Engineer: What is the target?

Analyst: Endoribonuclease YbeY from Actinomycetota, possibly just one domain of it. The site spans an exposed sheet, the neighbouring loops and parts of the helices.

Engineer: The target sequence is: MMAVFVADEQSDVPVDTDRLSSLTSFVLAEQRVPSSMEVSVMAVDTATIHELNRTHMDSDKPTDVLAFPLDAPGEATDAPSILGDVVLCPAVAEAQAAEHGKTTQAEMDLLVVHGLLHLLGHDHAEDEERRIMFGLTDELLAGFAAAGVTEGSS

The starting design, a 67-residue minibinder, is: MVRRRRNQLRLLLLQADPEADPEEIVEAAEEFLEQLPEEEQEELEEPFERIIRAFIRKKRRGRRVSR

Folding the sequences together gives this model.
Amino acid sequence: MMAVFVADEQSDVPVDTDRLSSLTSFVLAEQRVPSSMEVSVMAVDTATIHELNRTHMDSDKPTDVLAFPLDAPGEATDAPSILGDVVLCPAVAEAQAAEHGKTTQAEMDLLVVHGLLHLLGHDHAEDEERRIMFGLTDELLAGFAAAGVTEGSS
Amino acid sequence: MVRRRRNQLRLLLLQADPEADPEEIVEAAEEFLEQLPEEEQEELEEPFERIIRAFIRKKRRGRRVSR
């Protein structure tokens, strides 16, 4: 039962939305998020994420990813609930990937996992929180690579 | 098309004034829905209603945006 909504709303950088949907589903299952919750992952252009960053974070510049939580996991509701939105900018991810010696897809995978963990209540404001969150991010990416290798080829 | 329209509504709501009244948010979502073909309006009515309710719940709880 699929409750993951991935959309590509930009054309600057190619995005493998099927991969991001599989990654998102993997992360939510590993984090034991109820399968009844909905989540969206949206790839947007630089202008769009710039405006969102300005409006919501009071930062007048683009960014790589934003997380917009709605319902908390395990929140008692009678209706299907929505975890929230992860919004990433592939153009920013591409520039960052080049600086880090990574593929753009690897950078986008990292940003999606990062955003999902924020929706789940993780943060990195403190050094200890940062280490836990980034360590979990690495574990999830490694687990996805191990699990997804058999389905990623066509 | 439901998947794309759902995400378009989400983007529209995210781009709205964070301090807007819930009624303004509902009106914006209804205006967006009304401009779509009638066949899509019927398919989207329930998904949009869920999204709007979740957005209003979030405003009551004050959950923060993260980077």

How do they meet?

Analyst: The binder's first helix lies across target F5, M42 and D85, its third helix meets target L70 and I82, and its tail reaches target A67 and H118. Every structure and outcome here is a model's prediction, plausible but not verified by measurement.

Engineer: Does R to H at position 10 improve recognition of the target?

Analyst: Yes, predicted recognition improves. This first-helix residue still rests against target M42 and D85, but its salt bridge to D85 becomes a hydrogen bond, and binder N7 gains a hydrogen bond to target S40. A compact polar ring seems to suffice here. This mutant becomes the current lead.

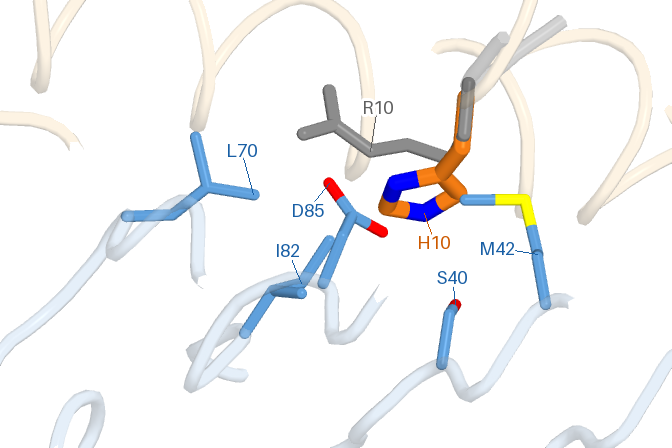
R to H at position 10 near target S40, M42 and D85, with the old side chain gray, the new one orange and target residues blue. Throughout, dashed lines are the polar contacts of just the one model drawn; the text follows the consensus of the predictions, so the two can differ.

Engineer: Is the mutant with R to K at position 67 predicted to bind more weakly than the current lead, or more strongly?

Analyst: Probably neither; they are predicted to be roughly equal. At the tail's tip, arginine touches target L66 and makes a backbone hydrogen bond to H118, whereas lysine only grazes target H114. Those contacts appear dispensable at this stage, and the arginine stays.

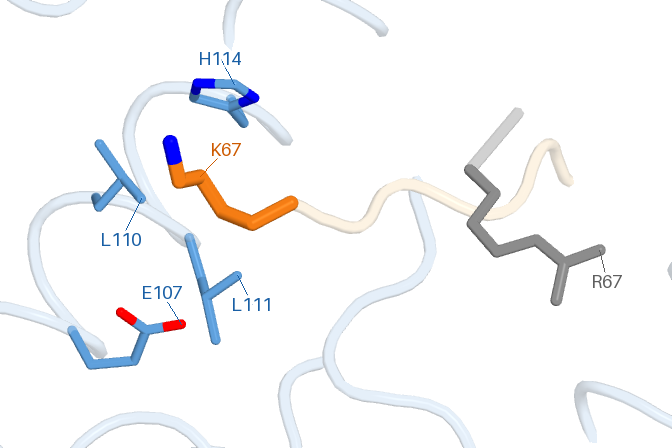
R to K at position 67 near target L111 and H114, with the old binder overlaid on the new pose.

Engineer: Are F to H at position 55 and S to R at position 66 worth keeping?

Analyst: Yes, modelled binding improves, and both carry forward. In the third helix, H55 keeps phenylalanine's contact with target L70 and adds a hydrogen bond to target D85. In the tail, R66 gives up serine's backbone pairing with target A67 and only brushes target T63, D64 and H124. The added bond may help, but neither mutation is isolated.

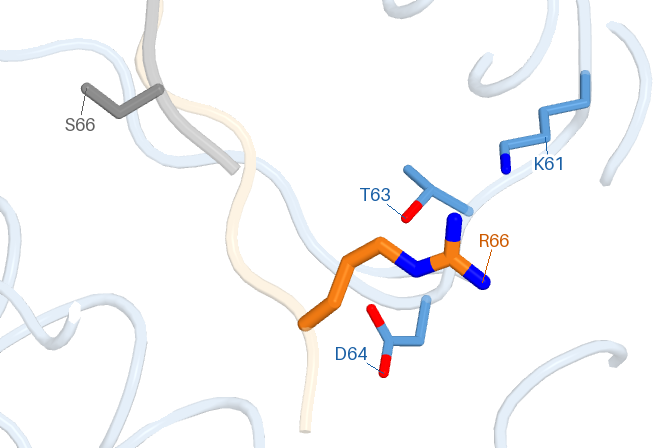
S to R at position 66 near target K61, T63 and D64, with the old binder overlaid on the new pose.

Engineer: What should L to V at position 14 do to target engagement?

Analyst: It is predicted to make it much weaker. Valine keeps the backbone hydrogen bond to target H56 and the contact with F68, but touches target L52 instead of D85. Binder R4, N7 and Q8 also lose hydrogen bonds. A shorter, branched side chain may seat the first helix less well, so leucine stays.

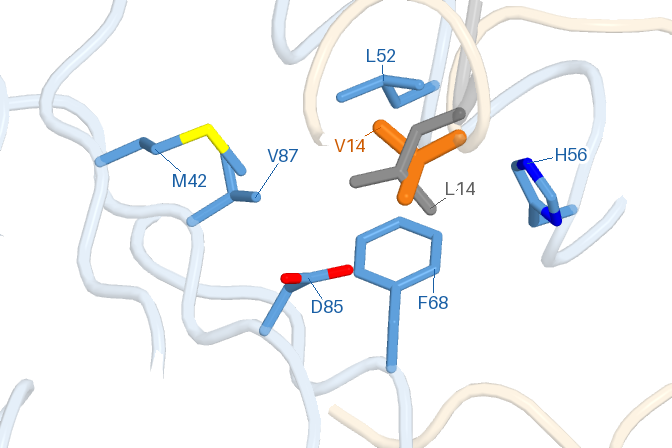
L to V at position 14 among target L52, H56, F68 and D85.

Engineer: Do H to Y at position 10, Q to E at position 15 and R to F at position 61 improve recognition?

Analyst: No, predicted recognition worsens sharply, and the model cannot place the binder reliably. In the current lead, H10 sits against target S40, M42 and D85, while Q15 and R61 only skim the surface. Tyrosine might crowd that spot, but the blame cannot be assigned. All three are dropped.

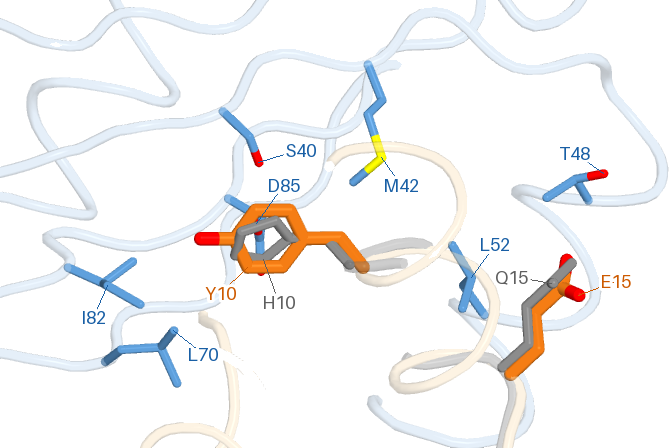
H to Y at position 10 and Q to E at position 15, with target M42, T48, L52 and D85.

Engineer: Would the mutant with N to A at position 7 be expected to bind more weakly or more strongly?

Analyst: More weakly, the model predicts. Asparagine hydrogen bonds to target S40 and the backbone of F5 and V41. Alanine touches target F5, V6 and A7, but its methyl group cannot supply those bonds, which may explain the decline. The current lead stands.

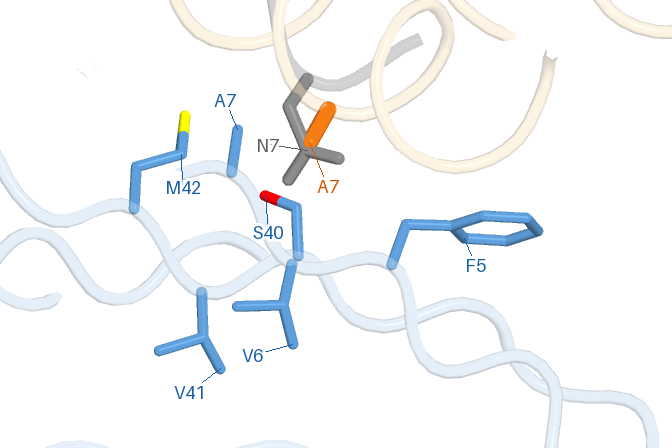
N to A at position 7 beside target F5, S40 and V41.

Engineer: Is N to A at position 7 worth keeping if it comes with D to P at position 17, K to A at position 58 and R to K at position 63?

Analyst: Yes, computed binding improves, and all four enter the current lead. Binder A7 now touches only target M42, and loop position 17 stays off the target. Binder A58 keeps target L70 but loses P69. Binder K63 forms a salt bridge with target E75, replacing arginine's links to A67 and D123, while binder R57 and R61 gain bridges to target D78 and D71. Since the alanine at position 7 is unfavorable alone, its companions presumably compensate, perhaps by matching positive charges to this acidic loop.

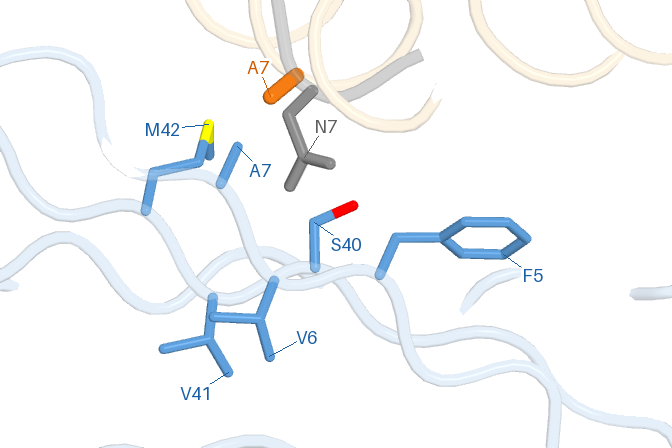
N to A at position 7, with target F5, S40 and M42.

Engineer: What follows for engagement from H to R at position 10, R to E at position 53 and R to Y at position 66?

Analyst: Probably no change. Binder R10 forms salt bridges with target E38 and D85 in place of histidine's hydrogen bonds, while E53 loses the bridge to target D78. Binder R66 by now pairs with the backbone of target A67 and bridges to D123; tyrosine keeps the pairing but not the bridge. Gains and losses may cancel, and none is kept.

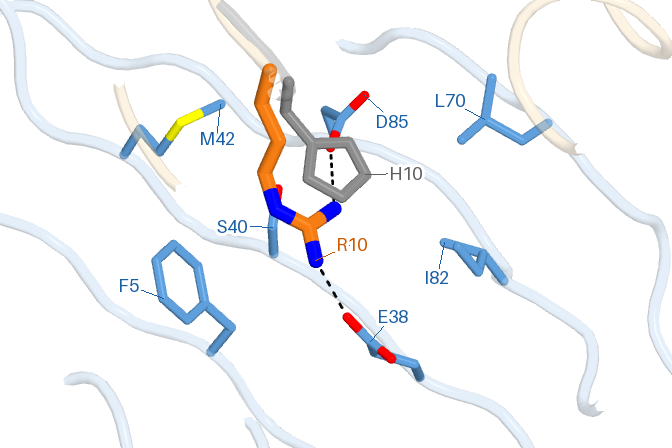
H to R at position 10 near target F5, E38 and D85.

Engineer: Do A to L at position 16, R to V at position 50 and R to K at position 67 improve recognition?

Analyst: Yes, recognition is expected to improve, and all three are adopted. Binder L16 comes within light reach of target T55. In the third helix, V50 exchanges a salt bridge to target E38 for nonpolar contact with I82, while still touching P80. Binder K67 retains backbone hydrogen bonds to target H118 and H124, and lies along M57, T63 and L66 instead of bridging to D64. Better hydrophobic packing is a plausible reason, though the credit belongs to the set.

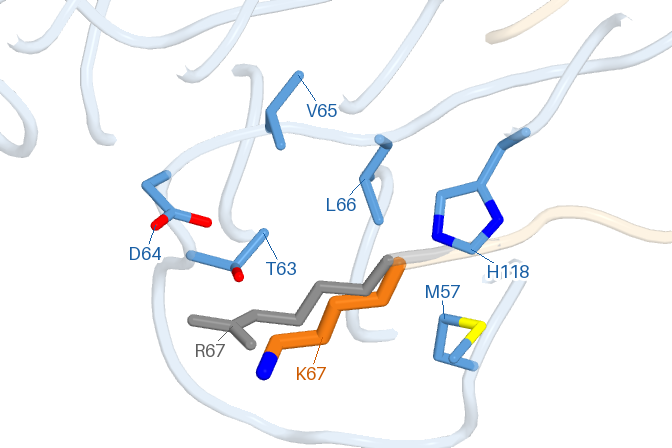
R to K at position 67 near target M57, T63, L66 and H118.

Engineer: Is the mutant with L to E at position 11 predicted to bind more weakly or more strongly?

Analyst: Far more weakly, by prediction, with no dependable placement of the binder. Leucine in the first helix covers target M42 and V44, next to E9. Glutamate would likely push a charge onto a greasy patch beside another negative charge. Leucine remains.

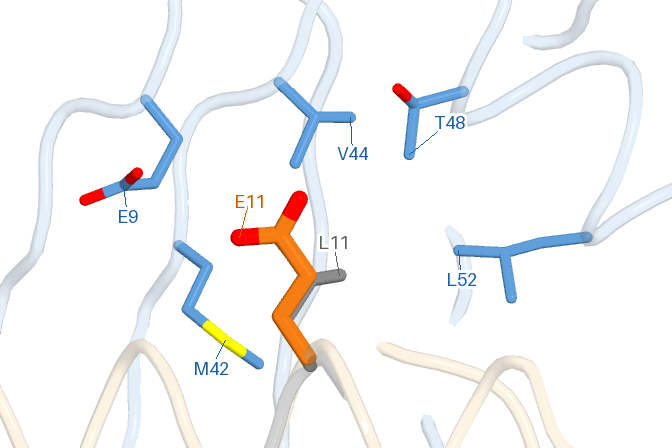
L to E at position 11 near target E9, M42 and V44, with the mutant overlaid on the earlier pose.

Engineer: Is going back from K to R at position 67 worthwhile?

Analyst: Not especially; predicted binding hardly changes. Arginine keeps lysine's contacts and adds a hydrogen bond to target N53, to no evident benefit. Either long, basic side chain seems to serve, and lysine stays.

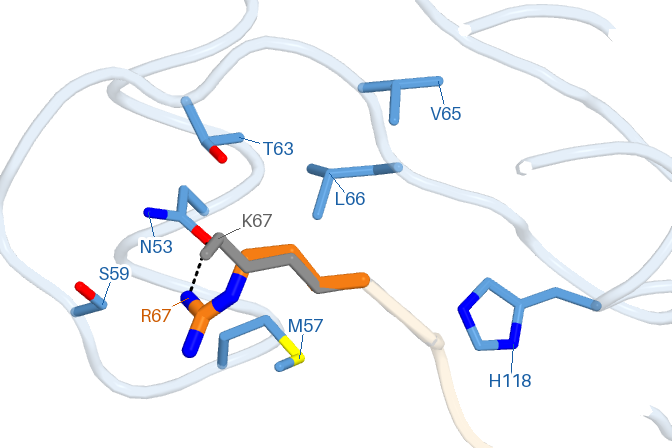
K to R at position 67 near target N53, M57 and H118.

Engineer: How should L to M at position 11 affect engagement?

Analyst: Engagement probably stays the same. Methionine still covers target M42, and reaches L52 and V87 instead of E9 and V44. Set beside the glutamate result, this suggests that nonpolar character matters more here than exact shape. The current lead is unchanged.

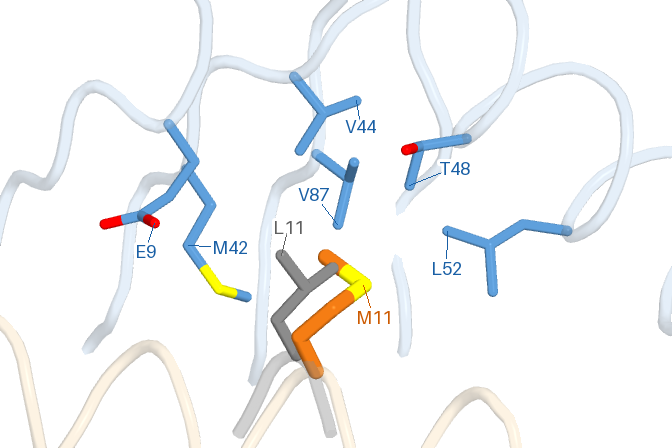
L to M at position 11 among target M42, V44, L52 and V87.

Engineer: Does recognition improve with R to N at position 4, Q to G at position 8, L to I at position 16 and R to I at position 57?

Analyst: No, modelled recognition is much worse. Binder R4 loses its bonds to target D8 and E9, Q8 its hydrogen bond to E9, L16 its light touch on T55, and R57 its salt bridge to D71. The replacements make almost no contact. Stripping partners from acidic residues is a likely cause, and glycine may also loosen the helix. The set is discarded.

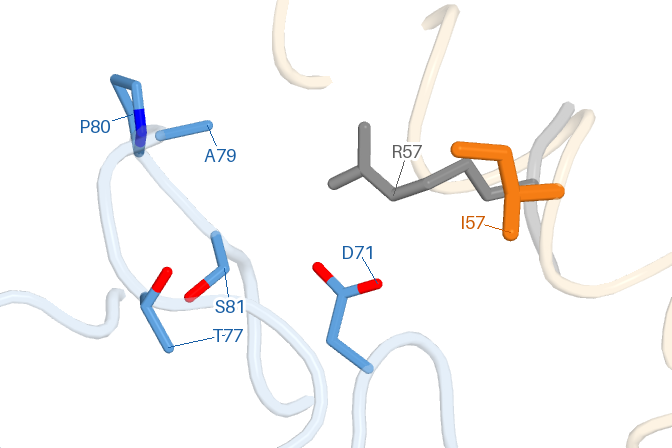
R to I at position 57 near target D71, T77 and P80.

Engineer: With A to G at position 7 and L to G at position 14, would the mutant be expected to bind more weakly or more strongly?

Analyst: Weaker binding is predicted, so neither is kept. Binder G7 scarcely reaches target M42, and G14 retains the backbone bond to target H56 but leaves F68 and D85. Both lost packing and a floppier helix could contribute. The contacts don't explain why this drop is smaller than the earlier one with valine at position 14.

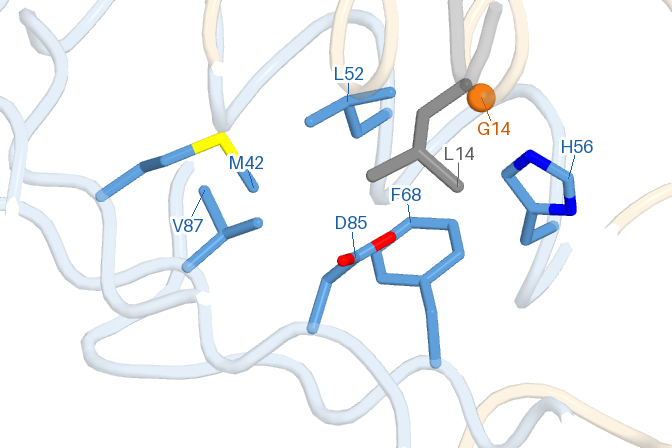
L to G at position 14 near target H56, F68 and D85.

Engineer: Are R to S at position 6, A to Y at position 58 and V to Y at position 65 worth keeping?

Analyst: No, predicted binding declines steeply. Binder S6 still touches target F5 but forfeits the salt bridge to E38. Binder Y58 adds contact with target P69, while Y65 loses valine's contact with target L66. Binder K63 and K67 also lose links to target E75 and H124. The bulky rings may displace the tail, though the lost charge could matter too.

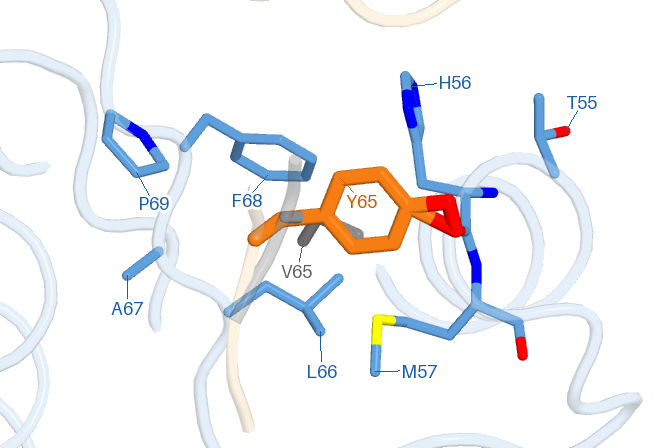
V to Y at position 65 among target H56, M57, L66 and F68.

Engineer: What is the consequence of A to V at position 7 for engagement?

Analyst: Stronger engagement is predicted, so it is adopted. Valine keeps alanine's contacts with target A7 and M42 and extends to F5, while binder R3 gains a hydrogen bond to the backbone of target V4. Binder H10 loses touch with target M42. The extra methyl groups seem to fill this patch of sheet better.

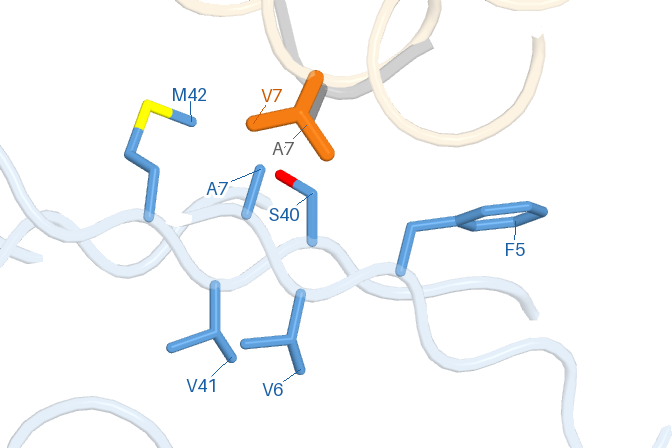
A to V at position 7 against target F5, A7 and M42.

Engineer: Which design is best overall?

Analyst: That valine mutant, predicted to be far better than the start, with a confidently modelled interface. Its sequence is: MVRRRRVQLHLLLLQLPPEADPEEIVEAAEEFLEQLPEEEQEELEEPFEVIIRAHIRAKRRGKRVRK

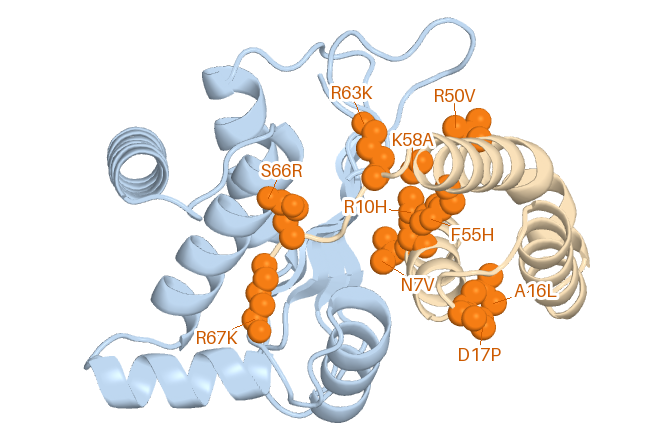
The final complex, with the target pale blue, the binder pale orange and side chains differing from the start as orange spheres.

Engineer: So what does this target want from a binder?

Analyst: The predictions favor a first helix that lays nonpolar side chains on the target: valine at position 7 over target F5 and M42, leucine or methionine at 11, and leucine at 14 against target F68. Histidine suits position 10, beside target D85.

Around these, they favor basic residues at binder positions 4, 6, 57, 61 and 63, facing target E9, E38, D71 and E75, though that evidence comes from combined mutations. Binder V50, I51, A54, H55 and A58 cover target I82 and L70. In the tail, V65 rests against target M57 and F68, position 66 pairs with the target's backbone, and 67 accepts lysine or arginine.

The predictions argue against glutamate at position 11 and valine at 14. Less directly, they discourage glycines in the first helix, removing partners of the target's acidic residues, and tyrosines at 58 and 65 together.